User: The target is a rhodanese domain-containing protein from a Hyphomicrobiales bacterium: MTFKIVALEDIGSDTLLDVREIGEFEAGCFDNAQHVALSKLSLTVDVMQEFDKTHTYILYCVKGMRARNAAQIMRDGGFENVCLLDRGYA

The starting nanobody, numbered sequentially along its chain, is: QVQLVESGGGLVQAGDSLTLSCAASGRTSRIRAMGWFRQHPGKEREFVASISRSDGSTYYADSVKGRFTISRDDVKNMVYLQMNSLKPEDTAVYYCAAQFSSFVEYSIYLYDYWGQGTQVTVSS

Predicted starting complex, target first:
């Protein structure tokens, strides 16, 4: 499955979601990023509120693999607008 | 890199009121929501209340609606739980928790930081 790629400068008001582990996020992240680790996302996605699933989320990690995995989990859980950021944060 | 410290617990009589406080310190600027959970002996932690830092929206478990009020002081990085009309079944360890996302979620899995807990005991 493929996901739309969004450039960092084009995210607008959409939610930038860091799916790295908490220690990585605390060491540094993109401005205004929210955080839910991939390891936690699979535990909660099916019980998240339906209101949250209609928003647009742009996911990132370091190299892209975790972000693609998280995006698939979210899409499978009914999230309607899941995209990948055009770069990672290291 | 966030520390949460609860205070205000104690032993009270049924019908009494009690206010719990949670002080957040460290790198708190990225916290998107804070909440209270409680744990009865031998049971899993259960959701009590939460408050969003972005718009102040509040959420409550059905068992506490109308009796408990969550509030915040963003300047002091404090969150409060006003507990009125306490019942023996409110007896539990109460935990403050912090979340780095804006997802509305009653599950423990989206809360990254937790306090050590404060005991509330309500005698009949």
């Amino acid at each position: 499955m493929t996901f739309k790629i969004v450039a960092l400068e084009d995210i607008g008001s959409d939610t930038l979601l860091d799916v790295r582990e908490i220690g990585e996020f605390e060491a540094g992240c993109f401005d205004n990023a929210q955080h839910v680790a991939l390891s936690k996302l699979s535990l909660t996605v099916d019980v998240m509120q339906e209101f949250d699933k209609t928003h647009t989320y742009i996911l990132y990690c370091v190299k892209g693999m975790r972000a693609r995995n998280a995006a698939q989990i979210m899409r499978d859980g009914g999230f309607e607008n899941v995209c990948l950021l055009d770069r990672g944060y290291a | 890199q966030v520390q949460l410290v609860e205070s205000g617990g104690g032993l009270v009589q049924a019908g009494d009121s009690l206010t719990l406080s949670c002080a957040a310190s460290g790198r708190t600027s990225r916290i998107r929501a804070m909440g209270w959970f409680r744990q009865h002996p031998g049971k899993e932690r259960e959701f009590v209340a939460s408050i969003s830092r972005s718009d102040g929206s509040t959420y409550y478990a059905d068992s506490v609606k109308g009796r408990f009020t969550i509030s915040r002081d963003d300047v002091k990085n404090m969150v409060y739980l006003q507990m009125n009309s306490l019942k023996p079944e409110d007896t539990a360890v109460y935990y403050c928790a912090a979340q780095f996302s804006s997802f509305v979620e009653y599950s423990i899995y989206l809360y990254d930081y937790w306090g050590q807990g404060t005991q509330v005991t309500v005698s009949s």

Advisor: Every structure and outcome here is a prediction, not an experimental measurement.

User: Does making F103I and E105L in the binder's CDR3 improve binding?

Advisor: Yes, predicted binding improves, and this design becomes the reference. F103 lies against the target's L17, V36, M48, D52, Y57 and F79, whereas the smaller I103 meets F51 and Y57. E105 only grazes the target, and L105 makes no lasting contact. Isoleucine may suit this largely hydrophobic patch better, but either mutation could be responsible.

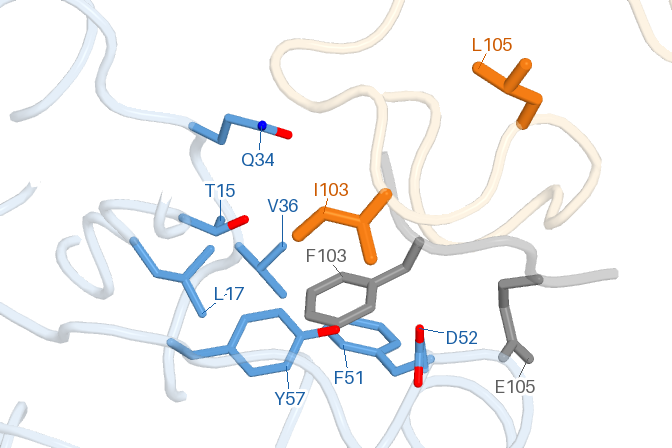
F103I and E105L, with old side chains gray, new ones orange and target residues, including F51 and Y57, blue. Here and below, any dashes link polar atoms that lie close in one sampled model; the description keeps to bonds found in a majority of the models.

User: Does I103L make it a weaker binder?

Advisor: Yes, it is predicted to be weaker. Leucine keeps the target's F51 but trades Y57 for L17. The two side chains are equal in size, so shape probably matters here.

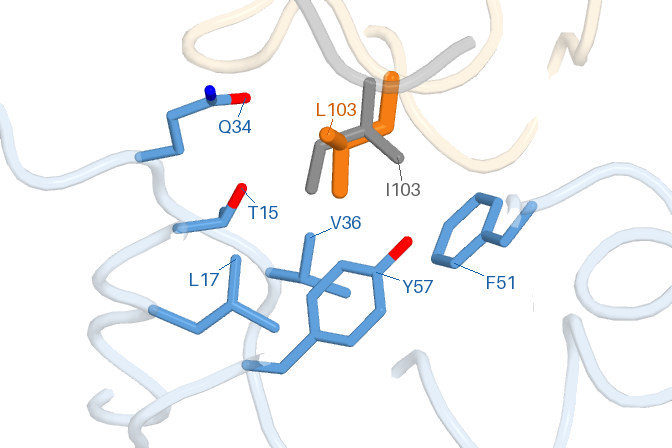
I103L beside target L17, F51 and Y57.

User: Tighter or looser after R32Y, in CDR1?

Advisor: Much looser, by prediction. R32 rests on the target's Q34. Tyrosine keeps that contact, touches A33 and hydrogen-bonds to the backbone of N32, while the binder's R30 loses its bond to target E26. Losing a positive charge near an acidic target may hurt, but the contacts alone don't explain so large a drop.

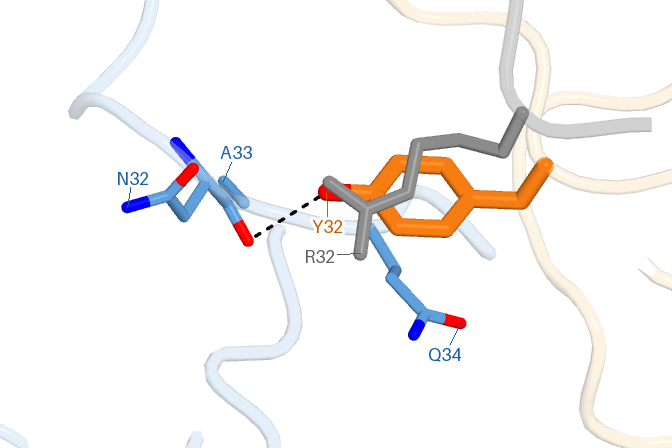
R32Y with target N32, A33 and Q34.

User: Does R30D, also in CDR1, improve on the reference?

Advisor: No, computed binding declines sharply. R30 hydrogen-bonds to the backbone of target F25 and E26 and lies along F25, G28 and C29. Aspartate retains only the F25 contact. It is probably too short, and its charge may be unwelcome near E26.

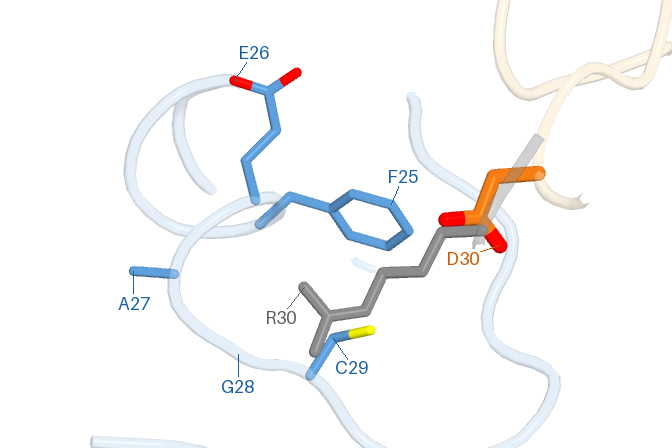
R30D beside the target stretch from F25 to C29.

User: Does V104Y in CDR3 weaken binding?

Advisor: Yes, modelled binding is weaker. Tyrosine keeps valine's contacts with target E50 and F51 and adds V47. However, the binder's Y109 loses target V47 and its L110 loses target V36, suggesting that the bulky ring displaces its neighbors.

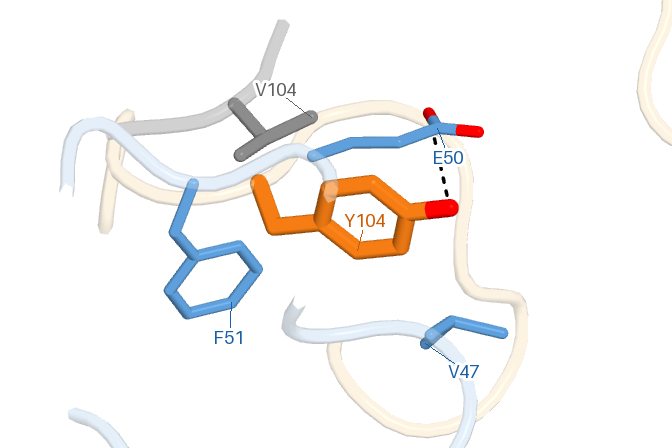
V104Y with target V47, E50 and F51.

User: Tighter or looser with F100N in CDR3?

Advisor: Neither, really: predicted binding is about the same, and the reference stays. F100 touches the target's I22, F25 and E26. Asparagine keeps only F25 of these, but preserves the backbone-to-backbone hydrogen bond with H35. The aromatic ring therefore seems dispensable.

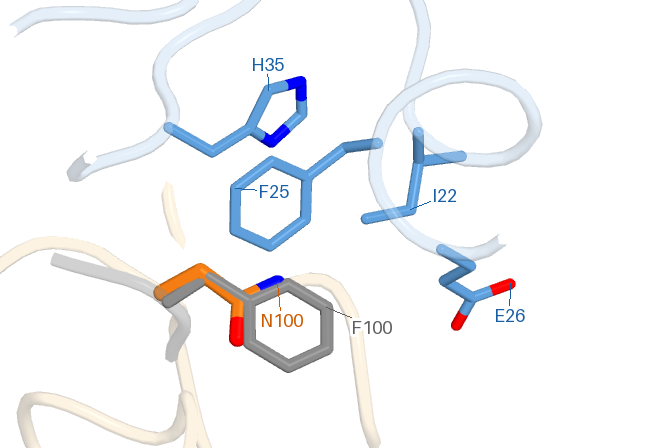
F100N among target I22, F25, E26 and H35.

User: Do S101T and L110E, both in CDR3, improve binding?

Advisor: No, predicted binding falls steeply. In the reference, S101 just brushes target Q34, H35 and V36, while L110 sits against V36 and V47. The variant cannot be placed reliably, so its contacts are unknown. A charge facing two valines is a plausible cause, though the mutations aren't separated.

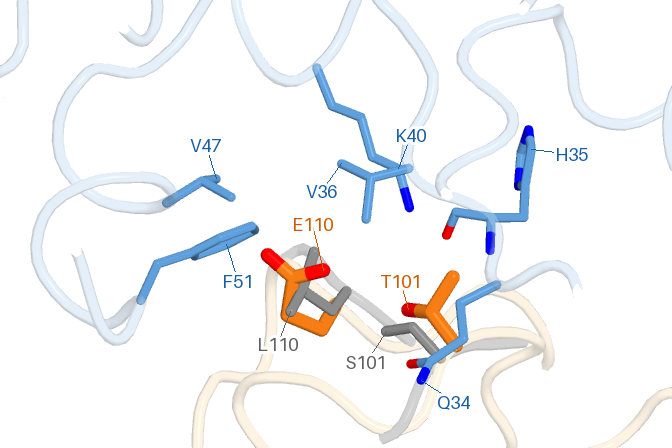
L110E and S101T laid onto the reference pose, near target Q34, V36 and V47.

User: Is the binder weaker with I103F and V104N?

Advisor: Yes, it is expected to be weaker. Phenylalanine adds target T15, L17, Q34 and V36 to isoleucine's F51 and Y57, and asparagine keeps valine's E50 and F51. More contact need not mean a better fit: the ring may crowd the patch, or polar asparagine may suit F51 poorly.

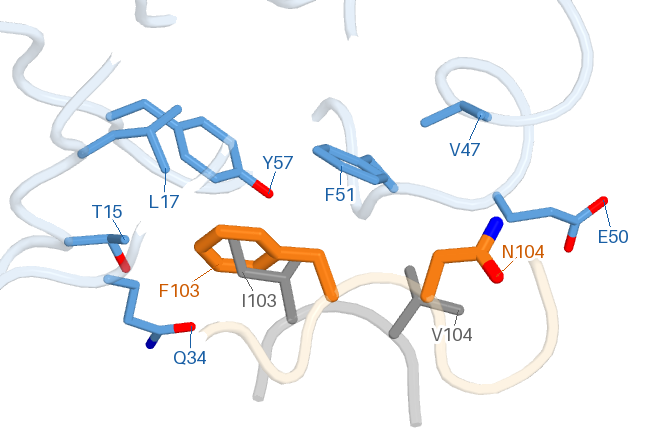
I103F and V104N with target L17, E50, F51 and Y57.

User: Tighter or looser after F100K?

Advisor: Far looser in the prediction. Like asparagine, lysine keeps target F25 and the H35 backbone bond while giving up I22 and E26, so those losses hardly explain it. Its length or charge may be the trouble, and the binder's R30 also loses its bond to target E26.

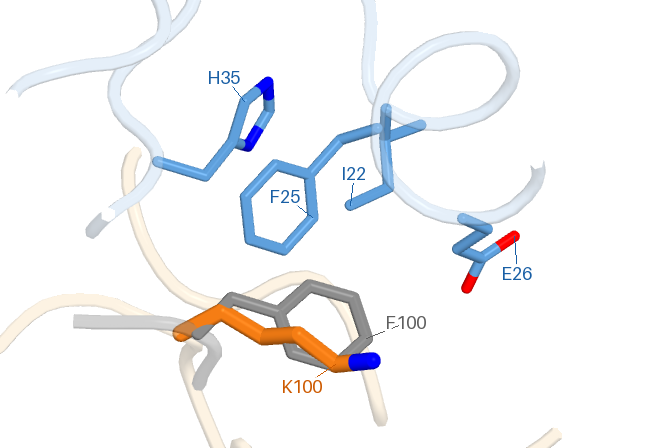
F100K among target I22, F25, E26 and H35.

User: Does R30D paired with Y106R in CDR3 improve binding?

Advisor: No, modelled binding declines greatly. D30 again loses arginine's hydrogen bonds and touches only target F25. R106 stays against target E50, replacing tyrosine's hydrogen bond with a salt bridge. R30D alone already causes a large drop, and the new bridge does not rescue it.

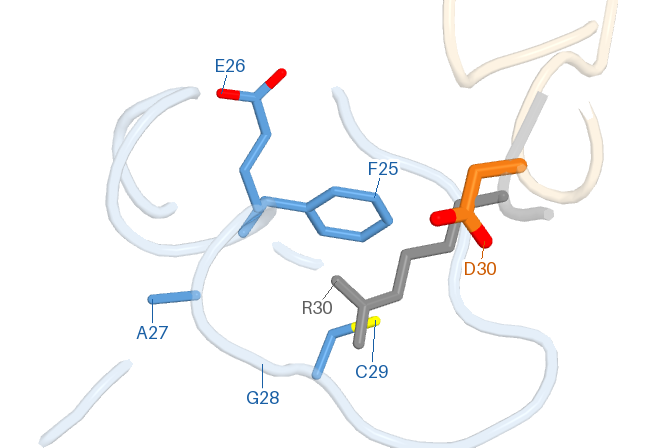
R30D from this pair, with target F25, E26 and C29.

User: Does I103V make a weaker binder?

Advisor: Yes, predicted binding weakens. Valine holds on to the target's F51 but loses Y57. It branches like isoleucine but is one carbon smaller, so it may underfill the patch.

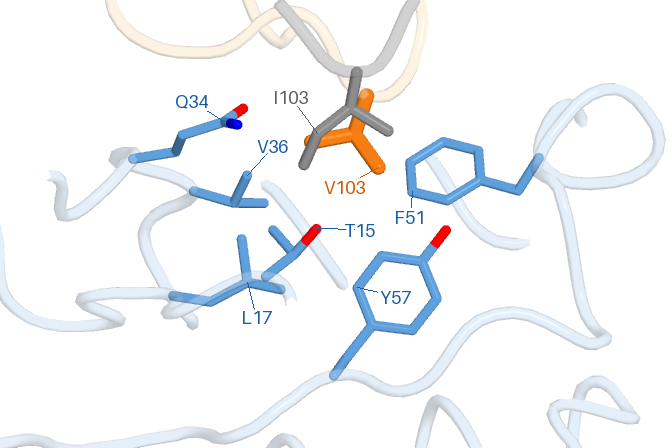
I103V near target F51 and Y57.

User: Tighter or looser with R32H plus Y113V, at the end of CDR3?

Advisor: Much looser, as computed. Histidine keeps arginine's contact with target Q34 and adds a hydrogen bond to the A33 backbone. Y113 leans on target I22 and E26 and hydrogen-bonds to E26, whereas valine makes no stable contact. Losing that tyrosine looks costly, though replacing R32 may contribute.

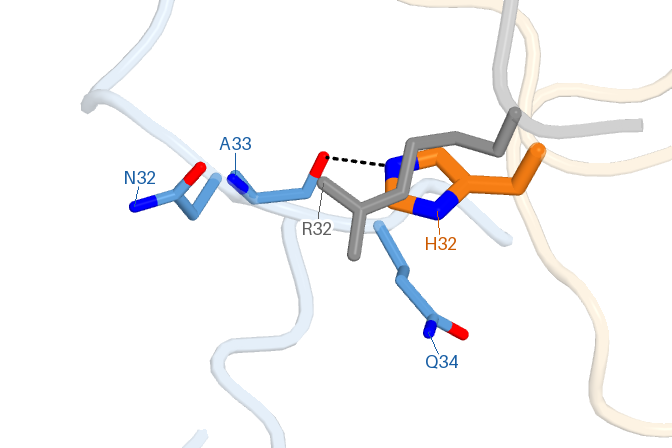
R32H with target N32, A33 and Q34.

User: Does binding improve with R30G and, in CDR3, S102Y?

Advisor: No, it is predicted to decline severely. Glycine gives up arginine's hydrogen bonds and scarcely reaches target F25. Y102 keeps serine's backbone bond to target Q34 and also rests against it, while the binder's R32 loses that contact. The missing side chain at 30 is a likely cause, but crowding by tyrosine is possible too.

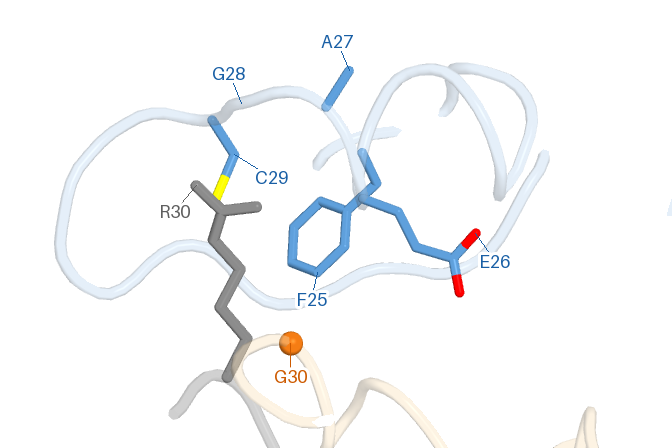
R30G beside target F25, E26 and C29.

User: Does R30I weaken the binder?

Advisor: No, it is predicted to be stronger, in fact, and becomes the reference. Isoleucine nestles against target F25 and E26 without arginine's backbone hydrogen bonds or its G28 and C29 contacts. Those bonds are apparently optional. What seems to count is nonpolar bulk against F25, which isoleucine and arginine's stem offer and aspartate and glycine lack.

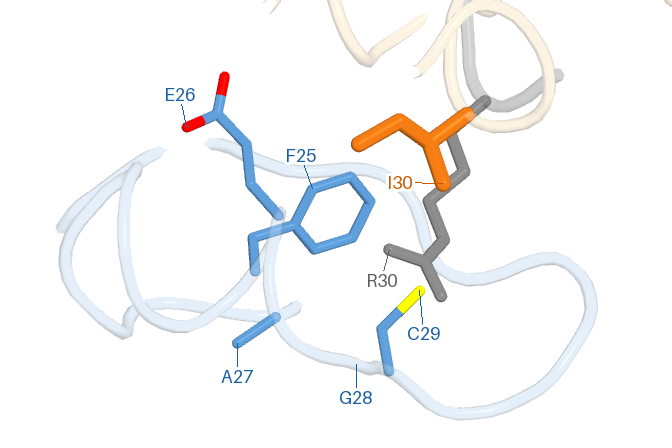
R30I beside target F25, E26 and C29.

User: Tighter or looser after I103D and Y109D in CDR3?

Advisor: Far looser by prediction, with no dependable bound arrangement. In the new reference, I103 touches target T15, Q34 and F51. Y109 covers target T44, D46 and V47, and its backbone bonds to K40. The two aspartates probably sacrifice hydrophobic packing and may repel acidic residues such as D46.

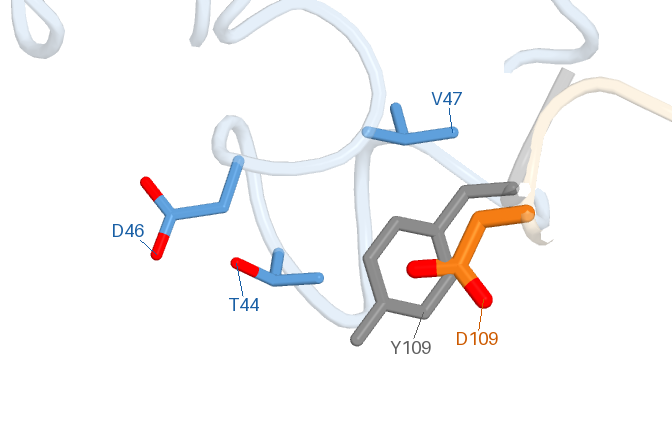
Y109D with target T44, D46 and V47.

User: Does I103D with L110G improve on the reference?

Advisor: No, expected binding drops heavily, and the variant's placement is uncertain. In the reference, L110 meets target V36, V47 and F51, sharing F51 with the binder's I103. Charging one side chain and removing the other presumably dismantles this hydrophobic cluster, though their shares are unknown.

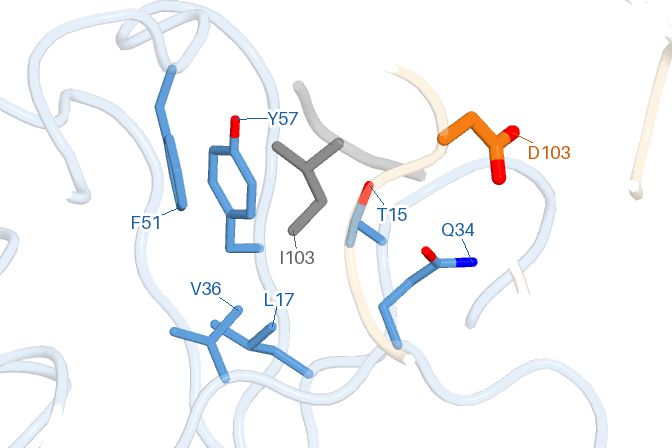
I103D laid onto the reference pose, near target T15, Q34 and F51.

User: Does I103L weaken binding now that R30I is in place?

Advisor: Yes, computed binding is weaker again. Leucine keeps target F51 and gains Y57, but loses T15 and Q34. It trails isoleucine with or without Y57, which points to side-chain shape more than any single contact.

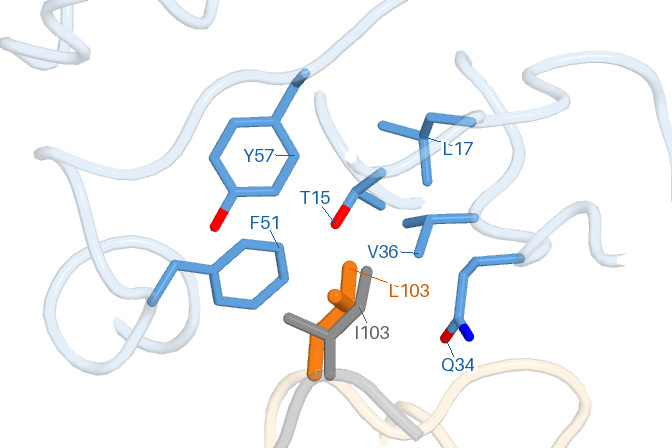
I103L with target T15, Q34, F51 and Y57.

User: Which design is best overall?

Advisor: The one carrying R30I, F103I and E105L, which has a confidently modelled interface and is predicted to bind far better than the start: QVQLVESGGGLVQAGDSLTLSCAASGRTSIIRAMGWFRQHPGKEREFVASISRSDGSTYYADSVKGRFTISRDDVKNMVYLQMNSLKPEDTAVYYCAAQFSSIVLYSIYLYDYWGQGTQVTVSS

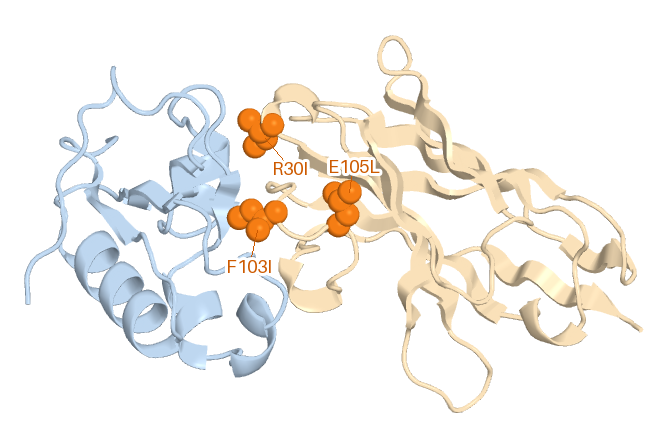
The whole complex, target pale blue and binder pale orange, with the side chains changed by R30I, F103I and E105L as orange spheres.

User: What does this target want from a binder?

Advisor: The predictions favor a hydrophobic CDR3 cluster of I103, V104, Y109 and L110 over the target's V36, V47 and F51. Isoleucine beats leucine and valine at 103, and compact valine beats tyrosine at 104. In CDR1, they favor isoleucine at 30 against target F25, and keeping arginine at 32.

Polar contacts surround this core. The binder's R27 and Y113 hydrogen-bond to target E26, S102 to target Q34 and Y106 to target E50, while D112 forms a salt bridge with target K40, though none of these is tested alone. Binder position 100 bonds through its backbone to target H35 and accepts phenylalanine or asparagine.

The predictions disfavor aspartate at 30, tyrosine at 32 and lysine at 100. Paired mutations also argue, less directly, against acids at 103, 109 or 110, glycine at 30 or 110, and valine at 113. Overall, they favor well-fitted nonpolar side chains over simply adding contacts.